# A nanobody against a GIY-YIG nuclease

The surface covered by this nanobody combined strands, a helical stretch and the tail of the target chain. The target was a GIY-YIG nuclease family protein from Idiomarina sp. 29L, or possibly one domain of it.

Target sequence: MSWFVYILKCSDNTYYTGVTKDLKRRVEEHNGDDKKAAKYTKSRRPVCLFWSEPHESRSSACQREAAIKRMRRTEKVELASGV

Starting nanobody: QVQLVESGGGLVQAGGSLRLSCAASGSTLSFYSFGWYRQAPGKQRDFLAVITYQGVTDYADSVKGRFTISRDNAKNTAYLQMNSLKVEDTAVYYCAAKRLGSRSPAYWGQGTQVTVSS

Co-folded model of the target and the binder:
Amino acid sequence: MSWFVYILKCSDNTYYTGVTKDLKRRVEEHNGDDKKAAKYTKSRRPVCLFWSEPHESRSSACQREAAIKRMRRTEKVELASGV
Amino acid sequence: QVQLVESGGGLVQAGGSLRLSCAASGSTLSFYSFGWYRQAPGKQRDFLAVITYQGVTDYADSVKGRFTISRDNAKNTAYLQMNSLKVEDTAVYYCAAKRLGSRSPAYWGQGTQVTVSS
Repeated sequence: MSWFVYILKCSDNTYYTGVTKDLKRRVEEHNGDDKKAAKYTKSRRPVCLFWSEPHESRSSACQREAAIKRMRRTEKVELASGV
Repeated sequence: QVQLVESGGGLVQAGGSLRLSCAASGSTLSFYSFGWYRQAPGKQRDFLAVITYQGVTDYADSVKGRFTISRDNAKNTAYLQMNSLKVEDTAVYYCAAKRLGSRSPAYWGQGTQVTVSS
């Protein structure tokens, strides 16, 4: 079972990074579930999946998530465009 | 294996418009992001725009409001509509495609020349 690190683009054009086992469910939760959505994304709906990356373990996914959170906006955008 | 071919470049007067195309072959690209880049002589390749397979877009500040990326999944083609062109937009324009959720390198086209004259 794969883990995913993902980036969402929020309605205010900012980016949110997270980890999950189920991309579809998690995006639906961010957009429609007030209890399960993050505070950041709930106030910035709708949010859209911008990028994702599969990982074999939670540890690997969390390390990648932390690295992405330290990236500048331009670096995050370039993940999706293939740089 | 995916091959990308850019077209639609050429010579245009400042203030004019061009539409670039990036035709993909070899595989269905409905799960790929497309990106547009450009490189002027003696400069690094610059990011311009990205569109994900779900249609989410983003742009470099230098072209926001003037350039629009789009895609037609039935034709496996991405487009860059360039309006209000400036002499500073003169460059070779490249298309890139990358599979979302992959660590594999992007595929790149050969480039198409855009020259904006005053």

Numbering ran sequentially along each chain, with no antibody scheme. All structures and binding effects came from calculation rather than experiment. Each candidate carried one or more nanobody replacements and was compared with the running best, initially the starting design.

## V56M, D58Y and K98L

In CDR2, V56 lay against target K9, C48 and F50, while D58 formed a salt bridge with target R73, hydrogen-bonded to Y15 and touched V77. K98, in CDR3, rested on target G82. Replacing all three brought a large predicted loss. No reliable binding arrangement emerged; removing the salt bridge may have contributed.

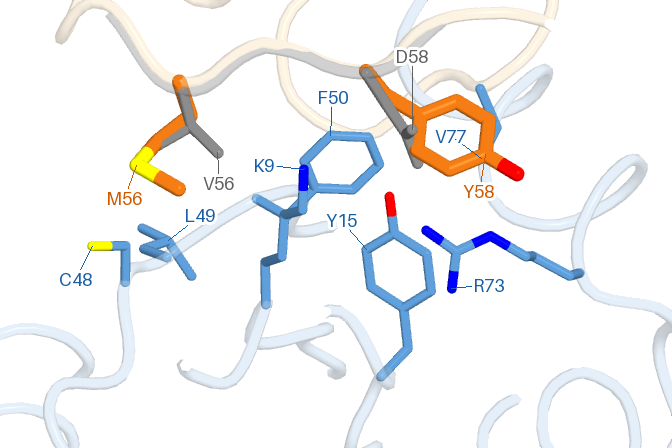
D58Y and V56M overlaid on the earlier pose near target K9, Y15, F50 and R73, with old side chains gray, new ones orange and target residues blue. These views use one predicted model apiece and draw its polar contacts as dashes; the discussion ignores those that don't recur across predictions.

## V50H, T52K and L100I

The nanobody's V50 and T52, in CDR2, both contacted target F50, and V50 also reached A80 and S81. L100, in CDR3, lay on target W51. The calculation strongly disfavored this candidate and could not place it reliably. Larger, polar side chains probably suited the aromatic ring poorly, though no replacement was isolated.

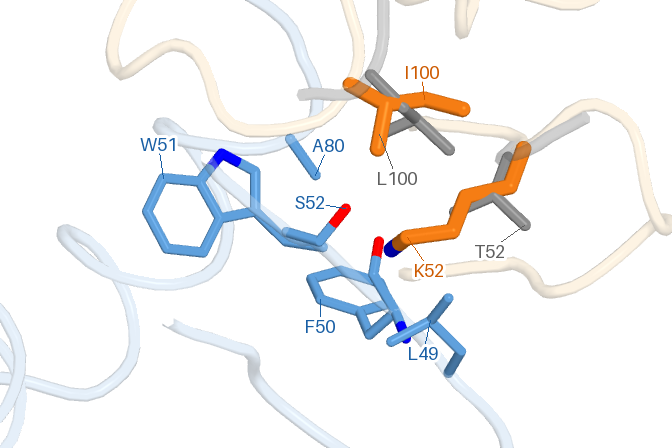
L100I and T52K overlaid on the earlier pose near target F50, W51 and A80.

## V50Q

Here the valine between target F50, A80 and S81 was changed alone. Glutamine was predicted to be very damaging. The pose became uncertain, suggesting that a long polar side chain could not substitute for compact hydrophobic packing.

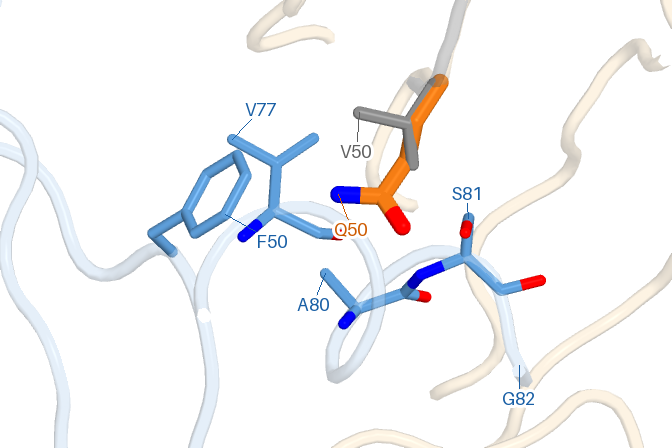
V50Q overlaid on the earlier pose beside target F50, A80 and S81.

## G35H, K98Y and L100I

G35, in CDR1, only grazed target S81, while K98 and L100 contacted target G82 and W51, respectively. Together, the replacements were expected to reduce affinity sharply. No dependable pose remained. Two new rings may have crowded the target's tail.

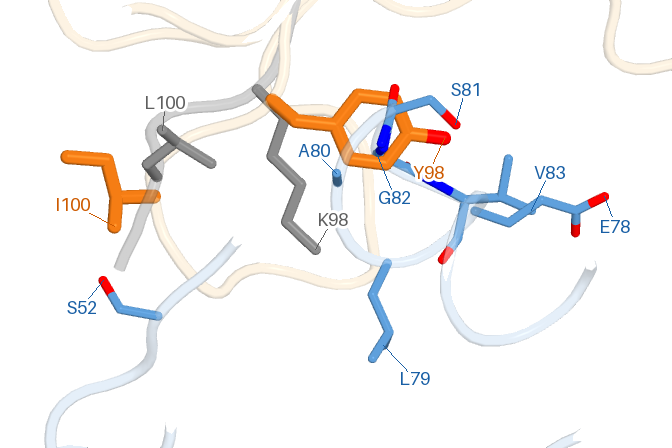
K98Y and L100I overlaid on the earlier pose near target S52 and the stretch from E78 to V83.

## T52E

The nanobody's T52 had one partner, target F50. A large predicted loss followed its replacement with glutamate. The complex could not be modelled with confidence, plausibly because a carboxylate is costly to bury against a nonpolar ring.

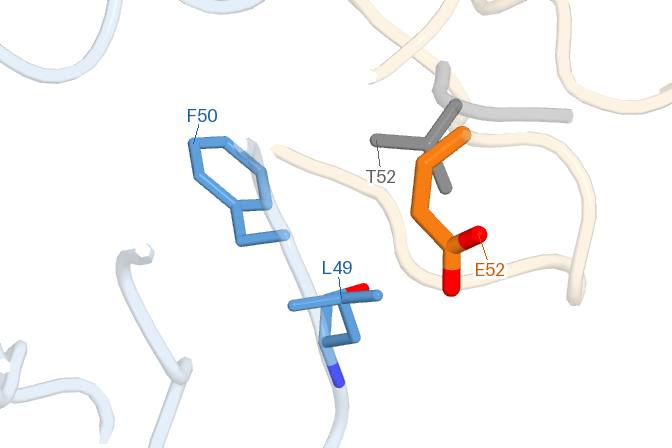
T52E beside target L49 and F50.

## A106S

A106, in CDR3, sat against target G82. Serine was predicted to be tolerated, with essentially no change, and the running best stood. It kept the contact and added a hydrogen bond to the G82 backbone, which perhaps only repaid the cost of taking the hydroxyl out of water.

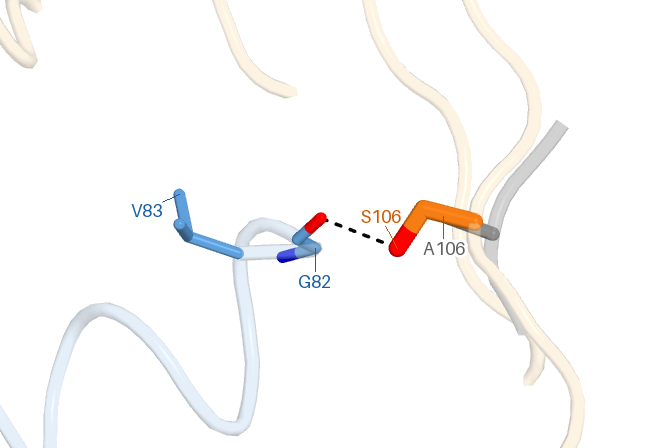
A106S beside target G82 and V83.

## S102F

S102, in CDR3, had no consistent partner on the target. Phenylalanine there was predicted to impair binding. The pose was no longer reliable, so a bulky ring may have disturbed the loop, although the contacts offered no explanation.

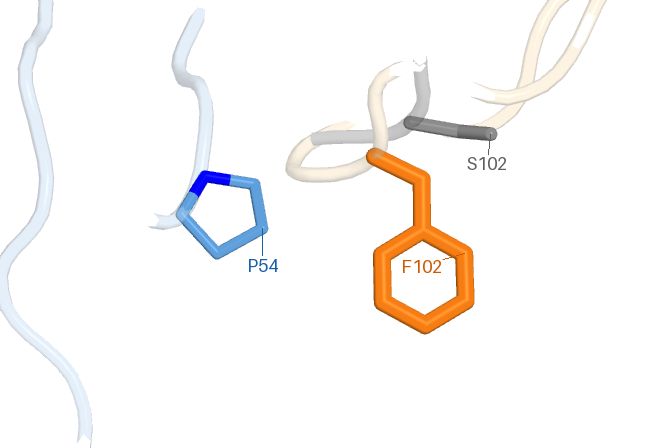
S102F near target P54.

## R103E

R103, in CDR3, lay against target E53 in a salt bridge and hydrogen-bonded to H55. Reversing its charge was disfavored by the calculation. No trustworthy pose was found; glutamate would have removed the attraction to E53 and probably put repulsion in its place.

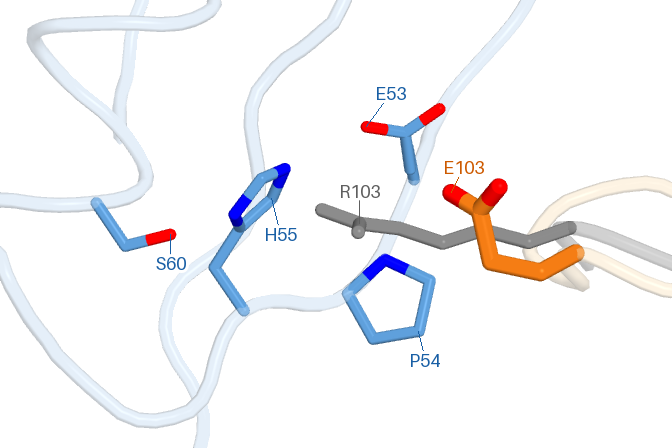
R103E near target E53, P54, H55 and S60.

## V56L and D58H

This candidate changed the valine on target K9, C48 and F50 and the aspartate facing target Y15, R73 and V77. The pair was predicted to impair binding severely. Its placement was uncertain. Histidine lacked the negative charge to pair with R73, but leucine's share in the result was unknown.

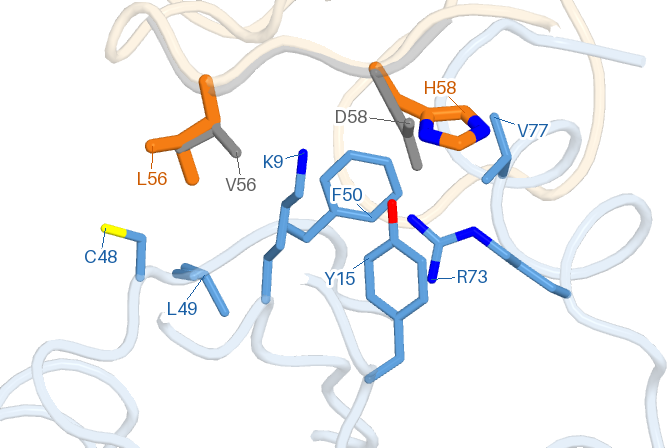
D58H and V56L overlaid on the earlier pose near target K9, Y15, F50 and R73.

## G35N

G35, with its faint contact to target S81, was now replaced alone. Asparagine was expected to reduce affinity greatly. As in the candidate carrying histidine there, no reliable pose emerged, suggesting little room for a side chain.

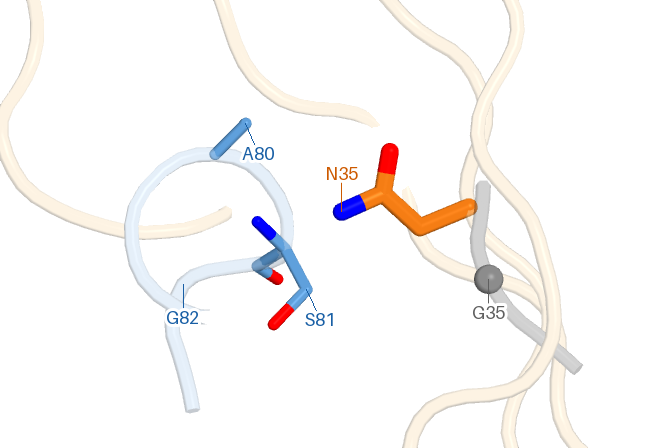
G35N near target A80, S81 and G82.

## Y53N and A106G

The nanobody's Y53, in CDR2, made no consistent target contact, and A106 rested on target G82. This pair gave a large predicted gain and became the running best. N53 still had no steady partner, G106 just brushed target V83, and R103 gained a hydrogen bond to the backbone of target P54. CDR3 may have settled differently, but neither replacement could be credited alone.

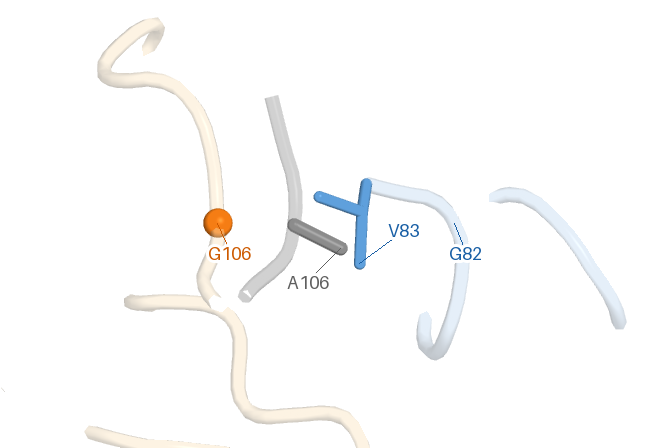
A106G beside target G82 and V83.

## S102T

In the new running best, S102 lightly touched target S52 and P54. Threonine was predicted to be advantageous and was carried forward. The contacts stayed equally faint and did not explain the result. A small branched side chain may have steadied the loop without the bulk of phenylalanine.

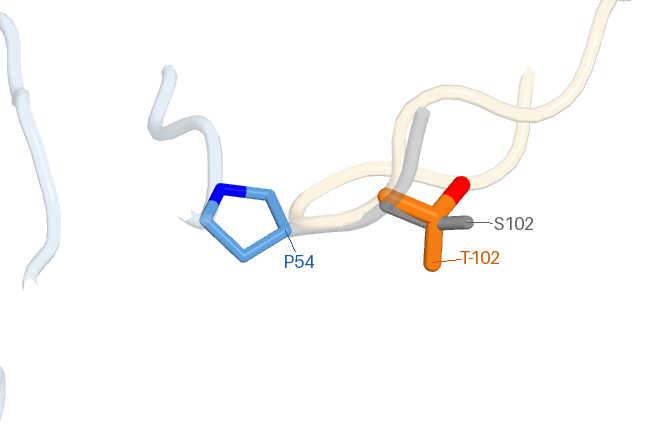
S102T near target P54.

## G101F

G101, in CDR3, had begun with a backbone hydrogen bond to target S52, but now only skimmed S52 and P54. The calculation strongly disfavored phenylalanine. The ring packed against target L23 and S52, while the nanobody's L100 lost the contact it had by then formed with target A80. Fitting the ring apparently displaced a useful part of the loop.

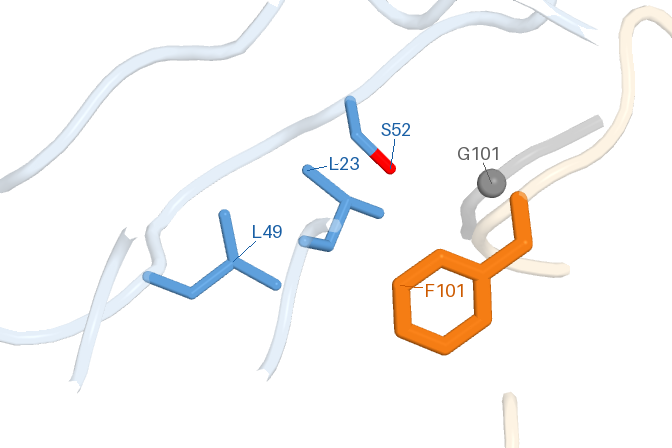
G101F among target L23, L49 and S52.

## D58S

D58 still engaged target R73, Y15 and V77. Serine alone produced a large predicted loss. It retained the Y15 hydrogen bond and touched target F50 and V77, but the salt bridge disappeared, as did the contact between L100 and target A80. Hydrogen bonding seemed insufficient here without the negative charge.

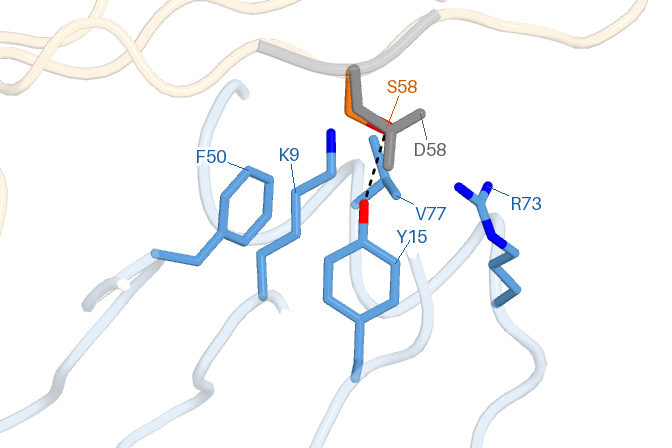
D58S among target K9, Y15, F50, R73 and V77.

## F31D, V56I and A97G

F31 in CDR1 and A97 in CDR3 had no steady target partners, whereas V56 lay on target K9, C48 and F50. The combination was expected to enhance affinity, and all three replacements entered the running best. I56 kept the same partners, and D31 and G97 gained none. Isoleucine may have filled the site better while preserving valine's branching, but its contribution was not isolated.

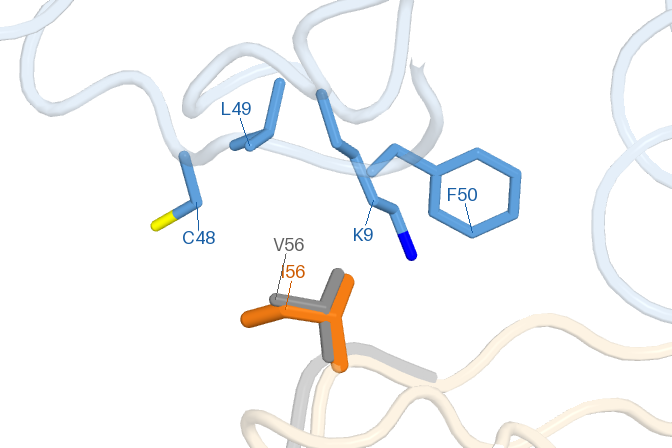
V56I against target K9, C48, L49 and F50.

## T52L and G101M

The nanobody's T52 contacted target F50, and G101 grazed target S52 and P54. Enlarging both was predicted to be highly damaging. L52 still lay on F50, and M101 made only faint contacts with target L23, S52 and P54. Meanwhile I56 lost target K9, K98 lost a hydrogen bond to the target's L79 backbone, and L100 lost target A80. The added bulk probably shifted both loops.

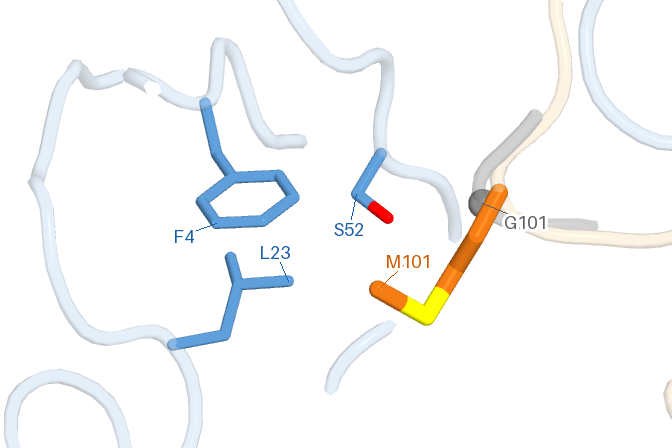
G101M near target F4, L23 and S52.

## D58Y

By now D58 formed salt bridges with both target K9 and R73, besides its Y15 hydrogen bond and V77 contact. Tyrosine, this time alone, brought a large predicted loss. No convincing pose remained. Like the other variants at this position, it pointed to a need for a compact acid between the two positive charges.

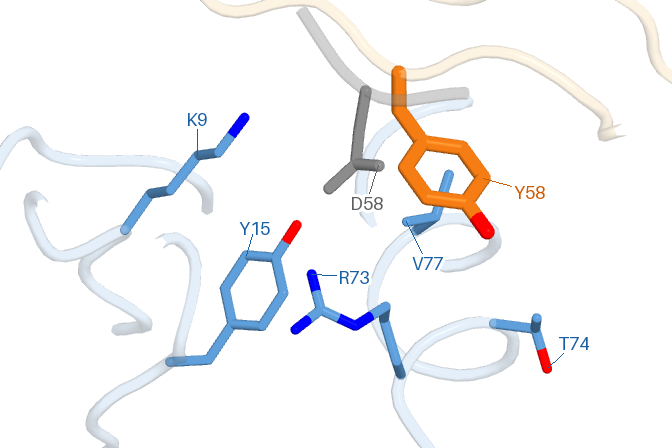
D58Y among target K9, Y15, R73, T74 and V77.

## V50T and R103L

The nanobody's V50 packed against target F50, A80 and S81, and R103 lay on target P54, hydrogen-bonding to its backbone and to H55. The pair was expected to reduce affinity substantially. T50 kept F50 and hydrogen-bonded to S81, but lost A80, and framework residues Y37 and F47 stopped packing on S81. L103 touched target E53 and P54 without hydrogen bonds, while K98 gained one to the target's G82 backbone. The new bonds apparently did not offset these losses, and either replacement could have been responsible.

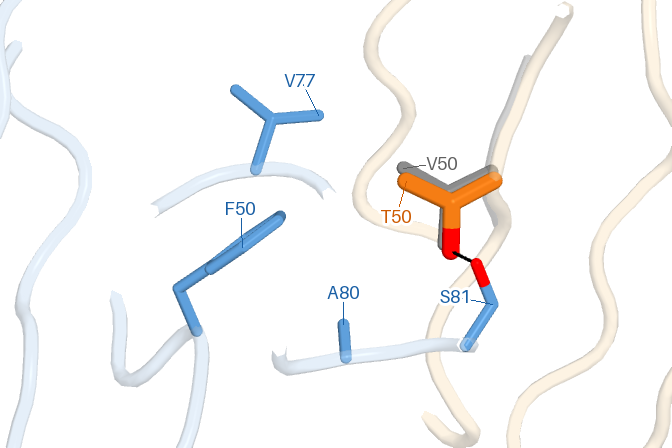
V50T beside target F50, V77, A80 and S81.

## S33A and Y107H

S33, in CDR1, hydrogen-bonded to the backbone of target A80, and Y107, in CDR3, brushed target V83. The pair was predicted to be tolerated, leaving binding about level, and was not carried forward. A33 only grazed A80, while H107 kept the faint V83 contact. The serine's hydrogen bond thus seemed dispensable, unless histidine compensated for it.

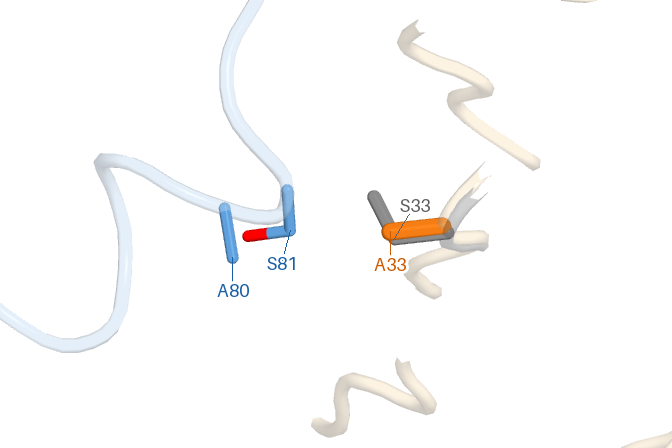
S33A beside target A80 and S81.

## The resulting design and its target

The overall best carried F31D, Y53N, V56I, A97G, S102T and A106G. It showed a large predicted gain over the start, with a confidently modelled interface.

Final nanobody: QVQLVESGGGLVQAGGSLRLSCAASGSTLSDYSFGWYRQAPGKQRDFLAVITNQGITDYADSVKGRFTISRDNAKNTAYLQMNSLKVEDTAVYYCAGKRLGTRSPGYWGQGTQVTVSS

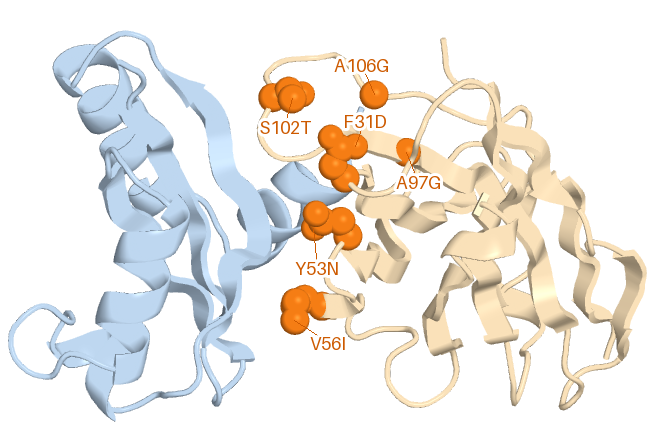
The whole final complex, with the target pale blue, the nanobody pale orange and side chains that differ from the start as orange spheres.

The predictions favored a CDR2 that matched both charge and shape. They called for aspartate at nanobody position 58, facing target K9, R73 and Y15. Around target F50 they favored compact, branched side chains: valine at nanobody position 50, threonine at 52, and isoleucine or valine at 56. A backbone hydrogen bond from T57 to target K9 completed this patch.

Along the target's helix and tail, the modelled interface rested on the framework. Y37 hydrogen-bonded to target E78 and S81, F47 covered target V77, E78 and S81, and W108 lay on target V83. Nearby, K98 and S33 bonded to the backbones of target L79 and A80, respectively, and L100 packed on A80.

Elsewhere in the nanobody, the calculations favored arginine at 103 for hydrogen bonds to target P54 and H55, glycine at 35 and 101, threonine at 102 and a small residue at 106. They argued against removing the charge at 58, placing long polar or charged side chains against target F50, and adding bulk at 35, 101 or 102, even where it made a new contact.